Scientist: The target is BofL, from Caudoviricetes.

Target sequence: MRLYQAEHDNCEQYEDNYSYRENKVYTNKDNLIKRIKEEGYEEKRSGYLQDGYIYYHKDNIEDVPLFKEDMIIIHELEIVKENT

Starting nanobody, numbered sequentially: QVQLVETGGGLVQPGGSLRLSCTASGFIYNIRKMRWVRQAPGKGLEWLSGINLIIDRKTYADSVKGRFTISRDNAKNTLYLQMNSLQPDDTAVYFCAAQAPPDPGTPTRMRQKAYWGQGTQVTVSS

Modelled complex:
Amino acid sequence: MRLYQAEHDNCEQYEDNYSYRENKVYTNKDNLIKRIKEEGYEEKRSGYLQDGYIYYHKDNIEDVPLFKEDMIIIHELEIVKENT
Amino acid sequence: QVQLVETGGGLVQPGGSLRLSCTASGFIYNIRKMRWVRQAPGKGLEWLSGINLIIDRKTYADSVKGRFTISRDNAKNTLYLQMNSLQPDDTAVYFCAAQAPPDPGTPTRMRQKAYWGQGTQVTVSS
């Protein structure tokens, strides 16, 4: 089973940077993407990394401490099957 | 494990220019941010410039804006700092740093995953 988790980064450099992963995990990636887009994030593609990947971006955020801007990356989590 | 190696430091006269290089190797696939930081003799660390590789954004400290330019060659995994109009108070050890995302399931601060080079000495003197 594949699980998906959003990671947030406030796009600051150095001392003001804050990053965290959401506590919620999704089994359906499209549902997570739909929620992110409904929250006002714009889908973008990075052009500088060798693999390229999709991220979600929102700026001009008001009344959220540390997050005047936010970037979301979706991680796919690996489930390790235990034999015991 | 990520290794960073800075090169290009040296002695330069006031008003001169230098270009620093920082080559990344090892497990570099998750590096999202890179930055230049310097430490002058007897002083703390001073952040100079950063690049967010994901959103393609370059930022500069006010003290170097207009004189220093950060850039990257993605094919070579090399970060550059072009330093122009150098003055004696630019004398410092210059460090390259890289930052990876936090581990899954752990809400951590980004600084815990930073990788640092050994630094390169820049001396601006007559």
């Amino acid at each position: 089973m594949r699980l998906y988790q959003a990671e947030h980064d406030n796009c600051e450099q150095y001392e003001d940077n804050y990053s965290y992963r959401e506590n919620k995990v999704y089994t359906n990636k499209d549902n997570l993407i739909k929620r992110i887009k409904e929250e006002g994030y714009e889908e973008k593609r990075s052009g500088y990394l060798q693999d390229g990947y999709i991220y979600y971006h929102k700026d001009n955020i008001e009344d959220v401490p540390l997050f005047k801007e936010d970037m979301i990356i979706i991680h796919e989590l690996e489930i390790v099957k235990e034999n015991t | 494990q990520v290794q960073l190696v800075e090169t290009g430091g040296g002695l330069v006269q006031p008003g001169g220019s230098l270009r620093l290089s920082c080559t990344a190797s090892g497990f570099i696939y998750n590096i999202r941010k890179m930055r230049w930081v310097r430490q002058a003799p007897g002083k703390g660390l001073e952040w100079l410039s950063g690049i967010n590789l994901i959103i393609d954004r370059k930022t500069y400290a006010d003290s170097v804006k207009g004189r220093f330019t950060i850039s990257r060659d993605n094919a070579k995994n090399t970060l550059y700092l072009q330093m122009n109009s150098l003055q004696p108070d630019d004398t410092a050890v210059y460090f390259c740093a890289a930052q990876a995302p936090p581990d899954p399931g752990t809400p951590t601060r980004m600084r815990q995953k930073a990788y640092w080079g050994q630094g390169t000495q820049v001396t601006v003197s007559s």

Every structure and binding effect we discuss is computed rather than measured.

Does I54L, in CDR2, make this binder stickier?

Colleague: No, it is predicted to be less sticky. Isoleucine sits against the target's L49, Y53, Y55 and M71, whereas the leucine variant has no reliable pose. Since both are hydrophobic and equal in size, shape probably matters here.

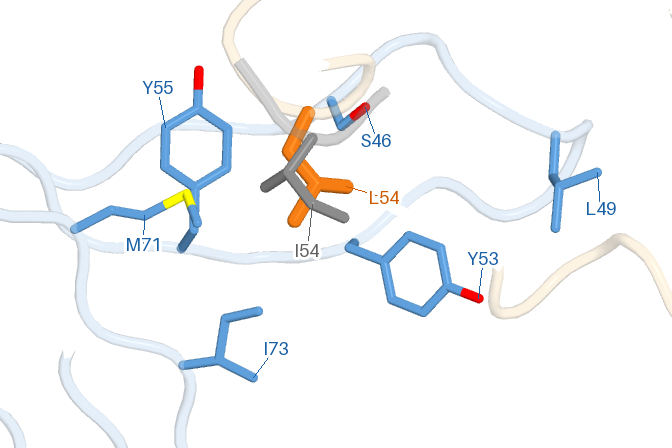
I54L, with the old side chain gray, the new one orange, and target residues including L49, Y53, Y55 and M71 blue. In every panel, a dashed line is a polar contact in that particular model; some don't hold up in repeat predictions, and the text doesn't count them.

Scientist: How does binding shift, if at all, with I55V next door?

Colleague: The prediction shifts downward. Isoleucine contacts target C11 and Y55, and with valine the binder cannot be placed confidently. Being one carbon shorter, valine may not reach that surface.

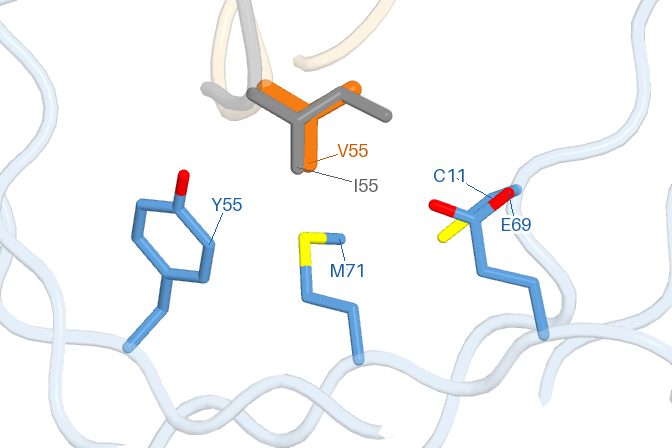
I55V beside target C11, Y55 and M71.

Scientist: Would you call R32F, in CDR1, stronger or weaker?

Colleague: Neither; predicted binding is comparable, so the parent sequence stays. Arginine forms a salt bridge with target E7 and leans on I73. Phenylalanine keeps target I73 and adds L49 and Y53, while binder K33 loses a hydrogen bond to the target's E12 backbone. Extra packing may offset the lost polar contacts.

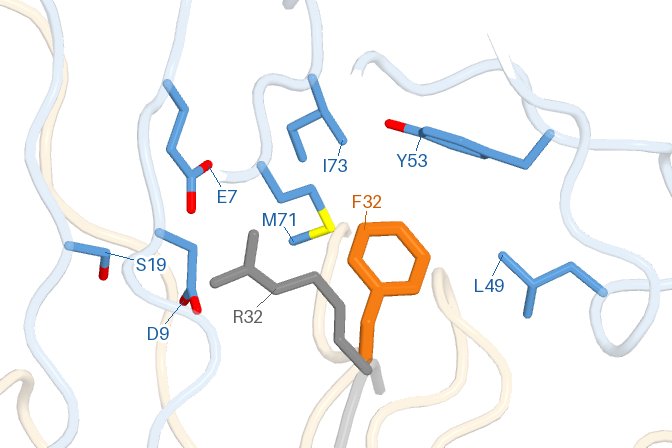
R32F among target E7, L49, Y53 and I73.

Scientist: Suppose someone swaps in P104T, in CDR3. Is that an upgrade?

Colleague: More of a wash in the predictions, and it isn't kept. Proline rests on target R21 and L77. Threonine only grazes R21, but binder Q112 gains a hydrogen bond to target S19, perhaps compensating.

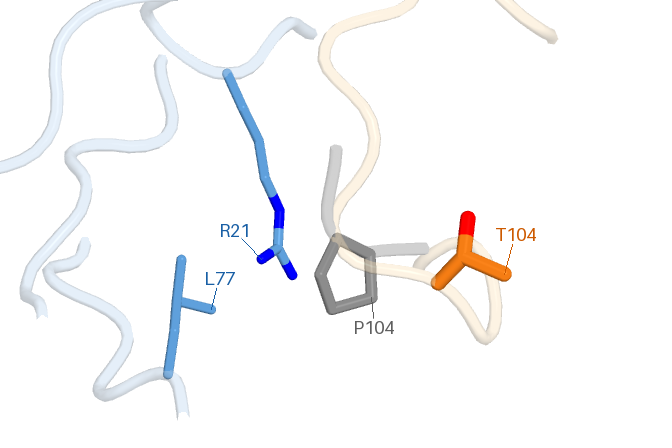
P104T near target R21 and L77.

Scientist: Does P104S make it stickier?

Colleague: No, about equally sticky as modelled, so proline remains. Serine makes no lasting contact, and binder P102 loses its backbone hydrogen bond to target R21. The contacts don't explain why those losses are tolerated.

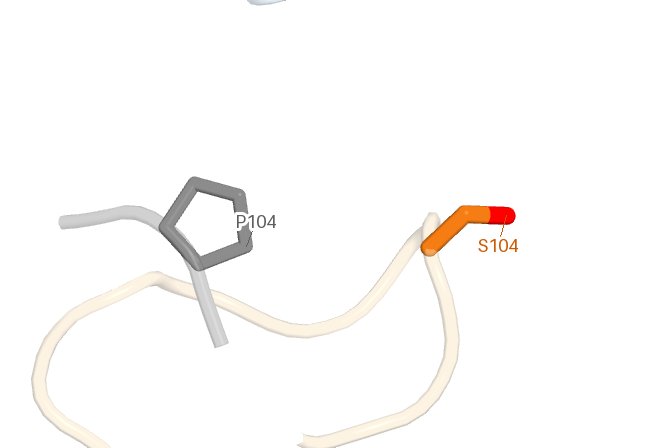
P104S, with the old binder laid onto the new pose.

Scientist: Which way does binding move with G50S, in CDR2?

Colleague: Downward, by prediction. Glycine just brushes target Q13, and the serine variant's pose is uncertain. There may be little room for a side chain, or the backbone may need glycine's freedom.

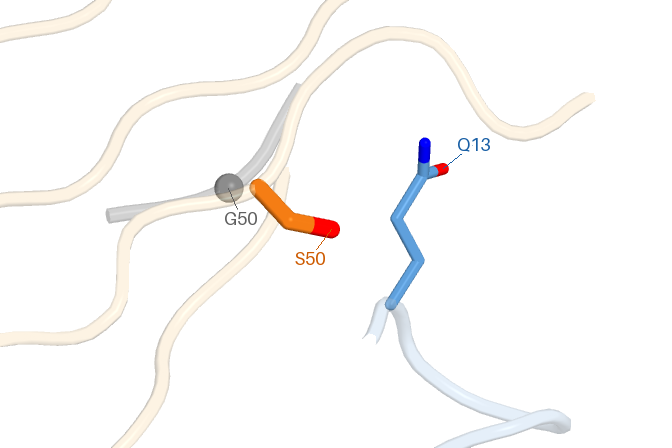
G50S beside target Q13.

Scientist: Is the binder stronger or weaker with P101A, in CDR3?

Colleague: Stronger in the predictions, so this becomes the parent sequence. Both residues only skim target E7. Elsewhere, binder I28 gains packing against target L49, and binder N74 a hydrogen bond to the target's G47 backbone, while binder K33 loses its bond to target E12. Releasing proline's constraint may let the binder settle differently.

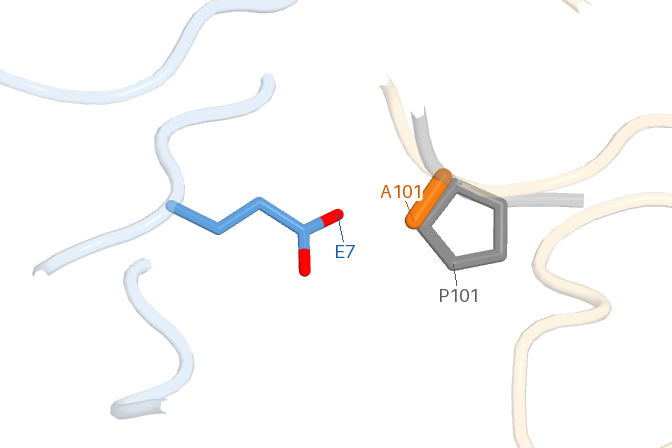
P101A beside target E7.

Scientist: Would the neighbouring mutation, P102S, be an upgrade?

Colleague: No, a large predicted downgrade. This proline nestles against target E7, S19 and Y20, with a backbone hydrogen bond to R21. Serine leaves no dependable pose. The ring probably supplies packing while holding the backbone in position.

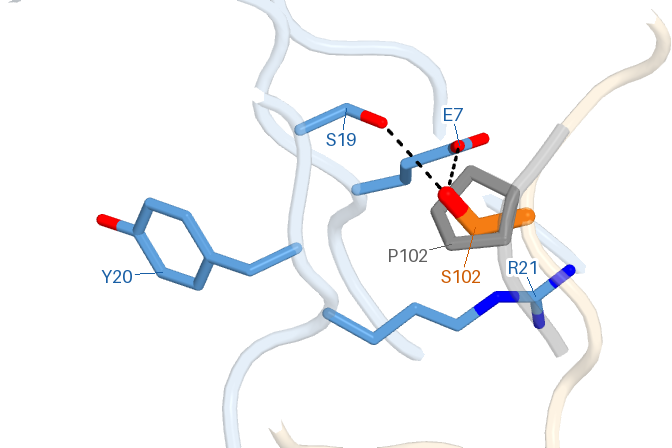
P102S among target E7, S19, Y20 and R21.

Scientist: Does P107E, further along CDR3, make it stickier?

Colleague: No, predicted stickiness is about the same, and the mutation is left behind. Proline lightly touches target Y20 and R21, and glutamate finds no steady partner, so little seems to be lost or gained.

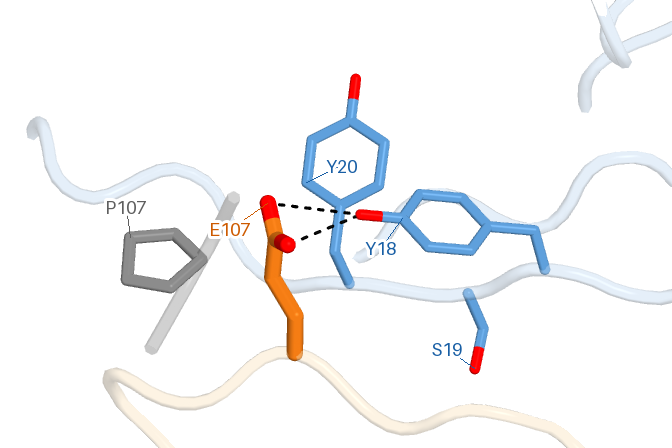
P107E near target Y18, S19 and Y20, with the old binder laid onto the new pose.

Scientist: Can you tell me how binding shifts with R57I, in CDR2?

Colleague: It is predicted to fall sharply. Arginine makes a salt bridge with target E69, and the isoleucine variant has no trustworthy pose. A short, uncharged side chain cannot replace that pairing, which likely explains the drop.

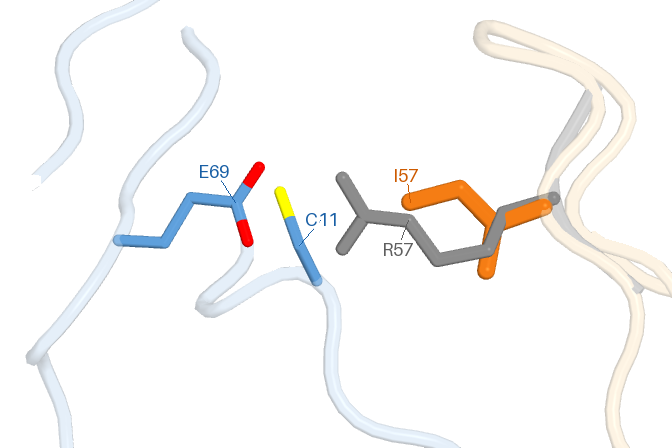
R57I near target C11 and E69, with the variant laid onto the earlier design's pose.

Scientist: With I31L, in CDR1, is the result stronger or weaker?

Colleague: Stronger, as computed, and it joins P101A in the parent sequence. Either side chain makes only glancing contact with target Y48, so the contacts don't account for the gain.

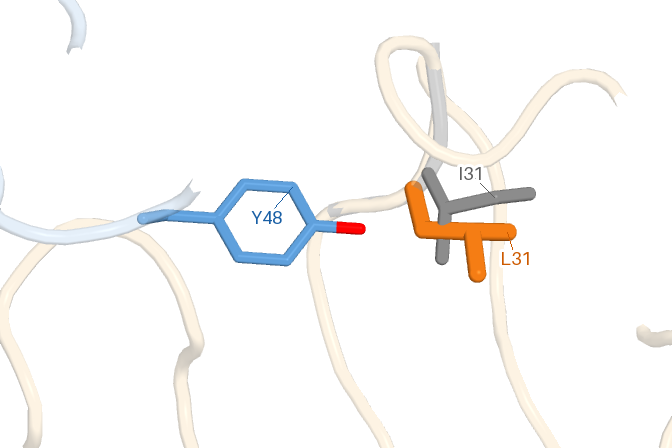
I31L beside target Y48.

Scientist: Suppose this round brings R35Y, also in CDR1. An upgrade?

Colleague: Yes, a predicted upgrade, and it is carried forward. Tyrosine lies against target Y14, as arginine does. Binder V37 now meets Y14 too, binder R109 reaches target F67, and binder R111 hydrogen-bonds to the target's E15 backbone. In exchange, binder K33 and Q99 lose contacts with target N17, and binder T59 with target Q13. An aromatic partner may suit Y14 better than a charged one.

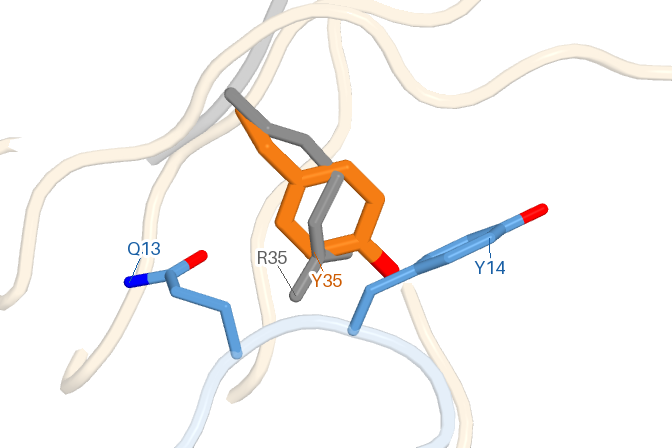
R35Y beside target Q13 and Y14.

Scientist: Does P104D make this parent sequence stickier?

Colleague: No, less sticky in the predictions. Here proline packs against target R21 and its backbone hydrogen-bonds to target Q5; aspartate instead pairs backbone to backbone with R21. Contacts with target Y14 and N17 appear elsewhere, but binder I51, R72 and P102 lose contacts with target Q13, Y48 and R21, respectively. Threonine and serine are tolerated in an earlier parent sequence, so either the charge or the changed surroundings could be responsible.

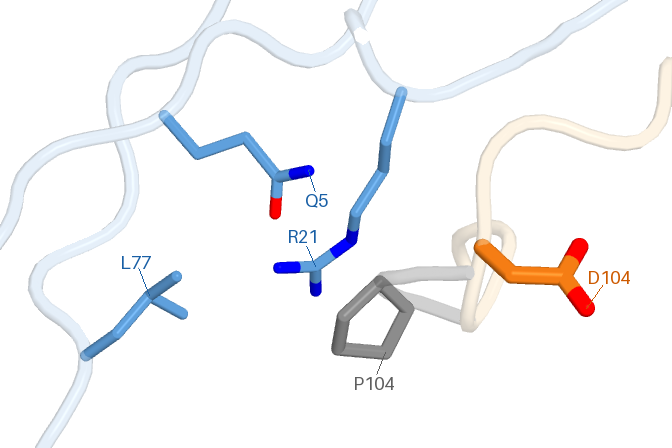
P104D near target Q5, R21 and L77.

Scientist: Back in CDR2, how does binding shift with I54F?

Colleague: Modelled binding shifts downward. Phenylalanine retains the backbone hydrogen bond to target S46 and the packing with Y53, Y55, M71 and I73, but trades target Y48 for Q50. Binder I28 loses hold of target Y48 and L49, and binder Y29 its backbone bond to target Y53. The larger ring may displace CDR1. Together with leucine's result, this suggests a site fitted to isoleucine.

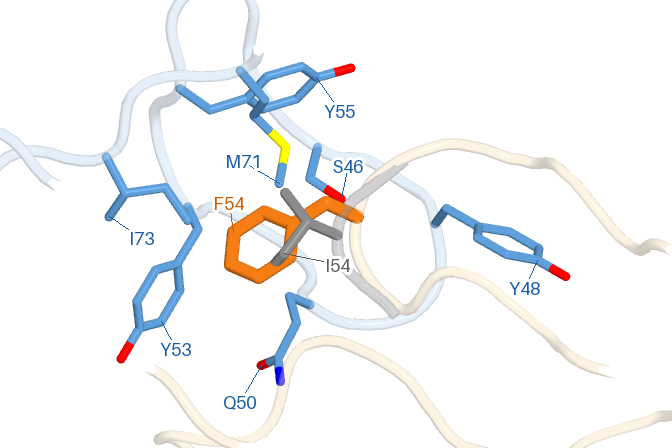
I54F among target Y48, Q50, Y53, Y55, M71 and I73.

Scientist: Would R32T, in CDR1, give a stronger or weaker binder?

Colleague: Much weaker, by prediction. Threonine gives up the salt bridge to target E7 and the packing on I73, making no stable contact itself. Binder I28 and Y29 also lose contacts around target Y48 and L49, although binder K33 and T59 gain some with target N17 and Q13. Since phenylalanine is tolerated, reach probably matters more than charge.

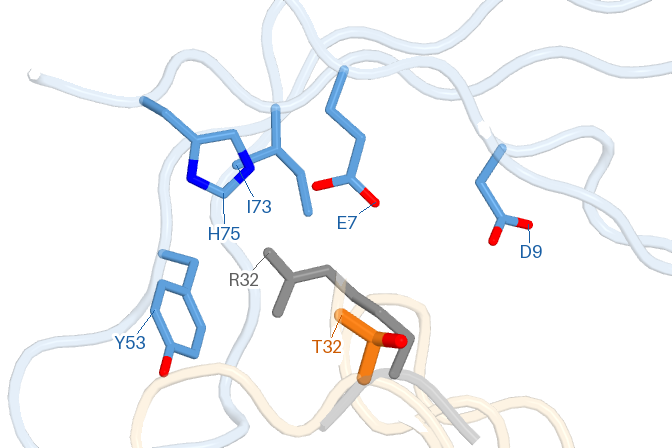
R32T near target E7, Y53 and I73.

Scientist: Would swapping in I55L, in CDR2, be an upgrade?

Colleague: No, a predicted wash, so isoleucine stays. In this parent sequence it contacts target Y55; leucine adds C11 and M71, while binder I51 loses a backbone hydrogen bond to target Q13. Given valine's result, this position seems to care more about size than branching.

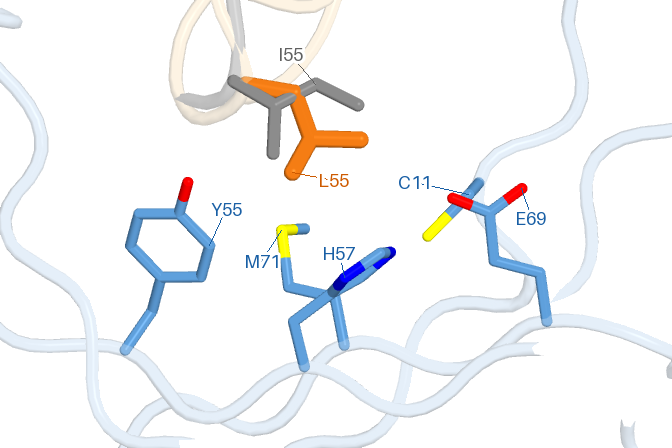
I55L beside target C11, Y55 and M71.

Scientist: Does Y35G, in CDR1, make the binder stickier?

Colleague: No, it is expected to be far less sticky. Glycine removes the ring that lies against target Y14, and no convincing pose emerges. Arginine and tyrosine both reach Y14, suggesting that a substantial side chain is needed.

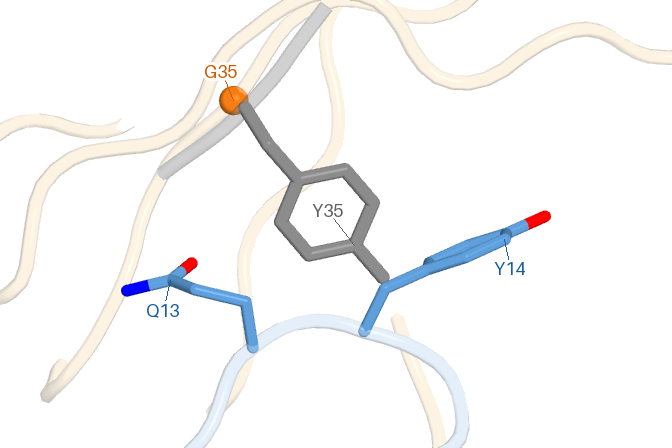
Y35G beside target Q13 and Y14.

Scientist: How does binding shift, if at all, with K33S in the same loop?

Colleague: It shifts upward in the predictions, and serine is kept. Lysine has a salt bridge with target D9, whereas serine has no persistent contact. Binder I51 also loses its bond to target Q13, and binder R109 its packing on target Y18. These losses don't explain the gain, though confining a flexible, charged lysine might cost more than its salt bridge returns.

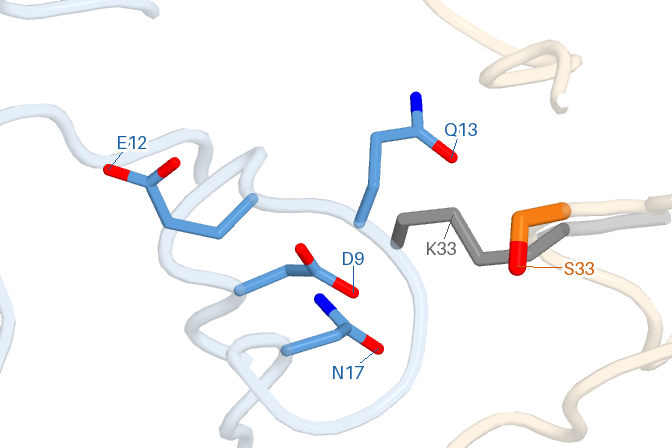
K33S near target D9, E12, Q13 and N17.

Scientist: Would you call P102G, in CDR3, stronger or weaker?

Colleague: Far weaker, as modelled. Proline fits against target E7, S19, Y20 and R21 and hydrogen-bonds to R21 through its backbone; glycine scarcely reaches R21. Binder P104, T106 and P107 also lose contacts with target Q5, R21 and N23, respectively. As with serine, removing the ring probably loosens this stretch of loop.

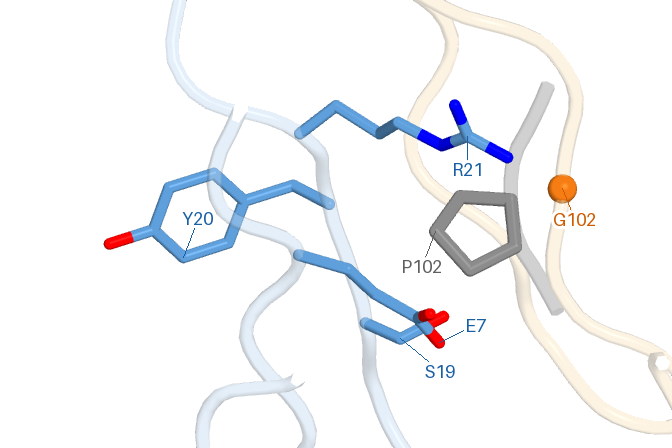
P102G among target E7, S19, Y20 and R21.

Scientist: Which design comes out best overall?

Colleague: The one carrying I31L, K33S, R35Y and P101A. It is predicted to bind far better than the start, with a confidently modelled interface.

Its sequence is: QVQLVETGGGLVQPGGSLRLSCTASGFIYNLRSMYWVRQAPGKGLEWLSGINLIIDRKTYADSVKGRFTISRDNAKNTLYLQMNSLQPDDTAVYFCAAQAAPDPGTPTRMRQKAYWGQGTQVTVSS

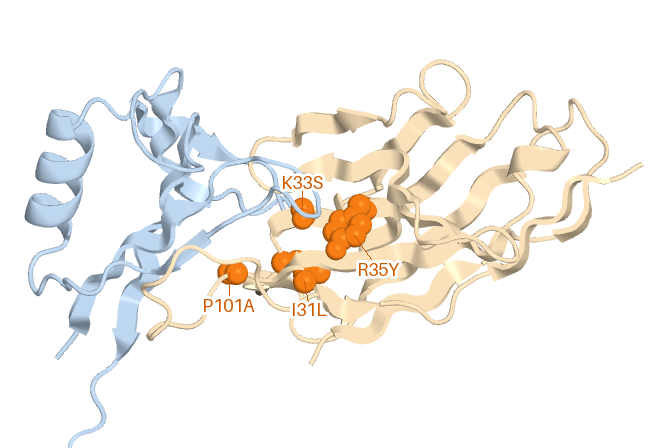
The whole final complex, with the target pale blue, the binder pale orange and side chains that differ from the start as orange spheres.

Scientist: What does this target want from a binder?

Colleague: In CDR2, the predictions favor isoleucine at 54 against target Y48, Y55, M71 and I73, isoleucine or leucine at 55, and arginine at 57 to pair with target E69. In CDR1, they favor a large residue at 32 that reaches target I73, and tyrosine at 35, which joins binder V37 and W47 around target Y14. In CDR3, they favor proline at 102, in a loop that hydrogen-bonds to target S19 and R21. Leucine at 31, serine at 33 and alanine at 101 are preferred despite little direct contact.

They argue against leucine or phenylalanine at binder position 54, serine at 50 and aspartate at 104, and against shortening 55 to valine. The largest predicted penalties come from cutting 32 down to threonine, stripping the side chain from 35, replacing the arginine at 57 with isoleucine, and removing the proline at 102.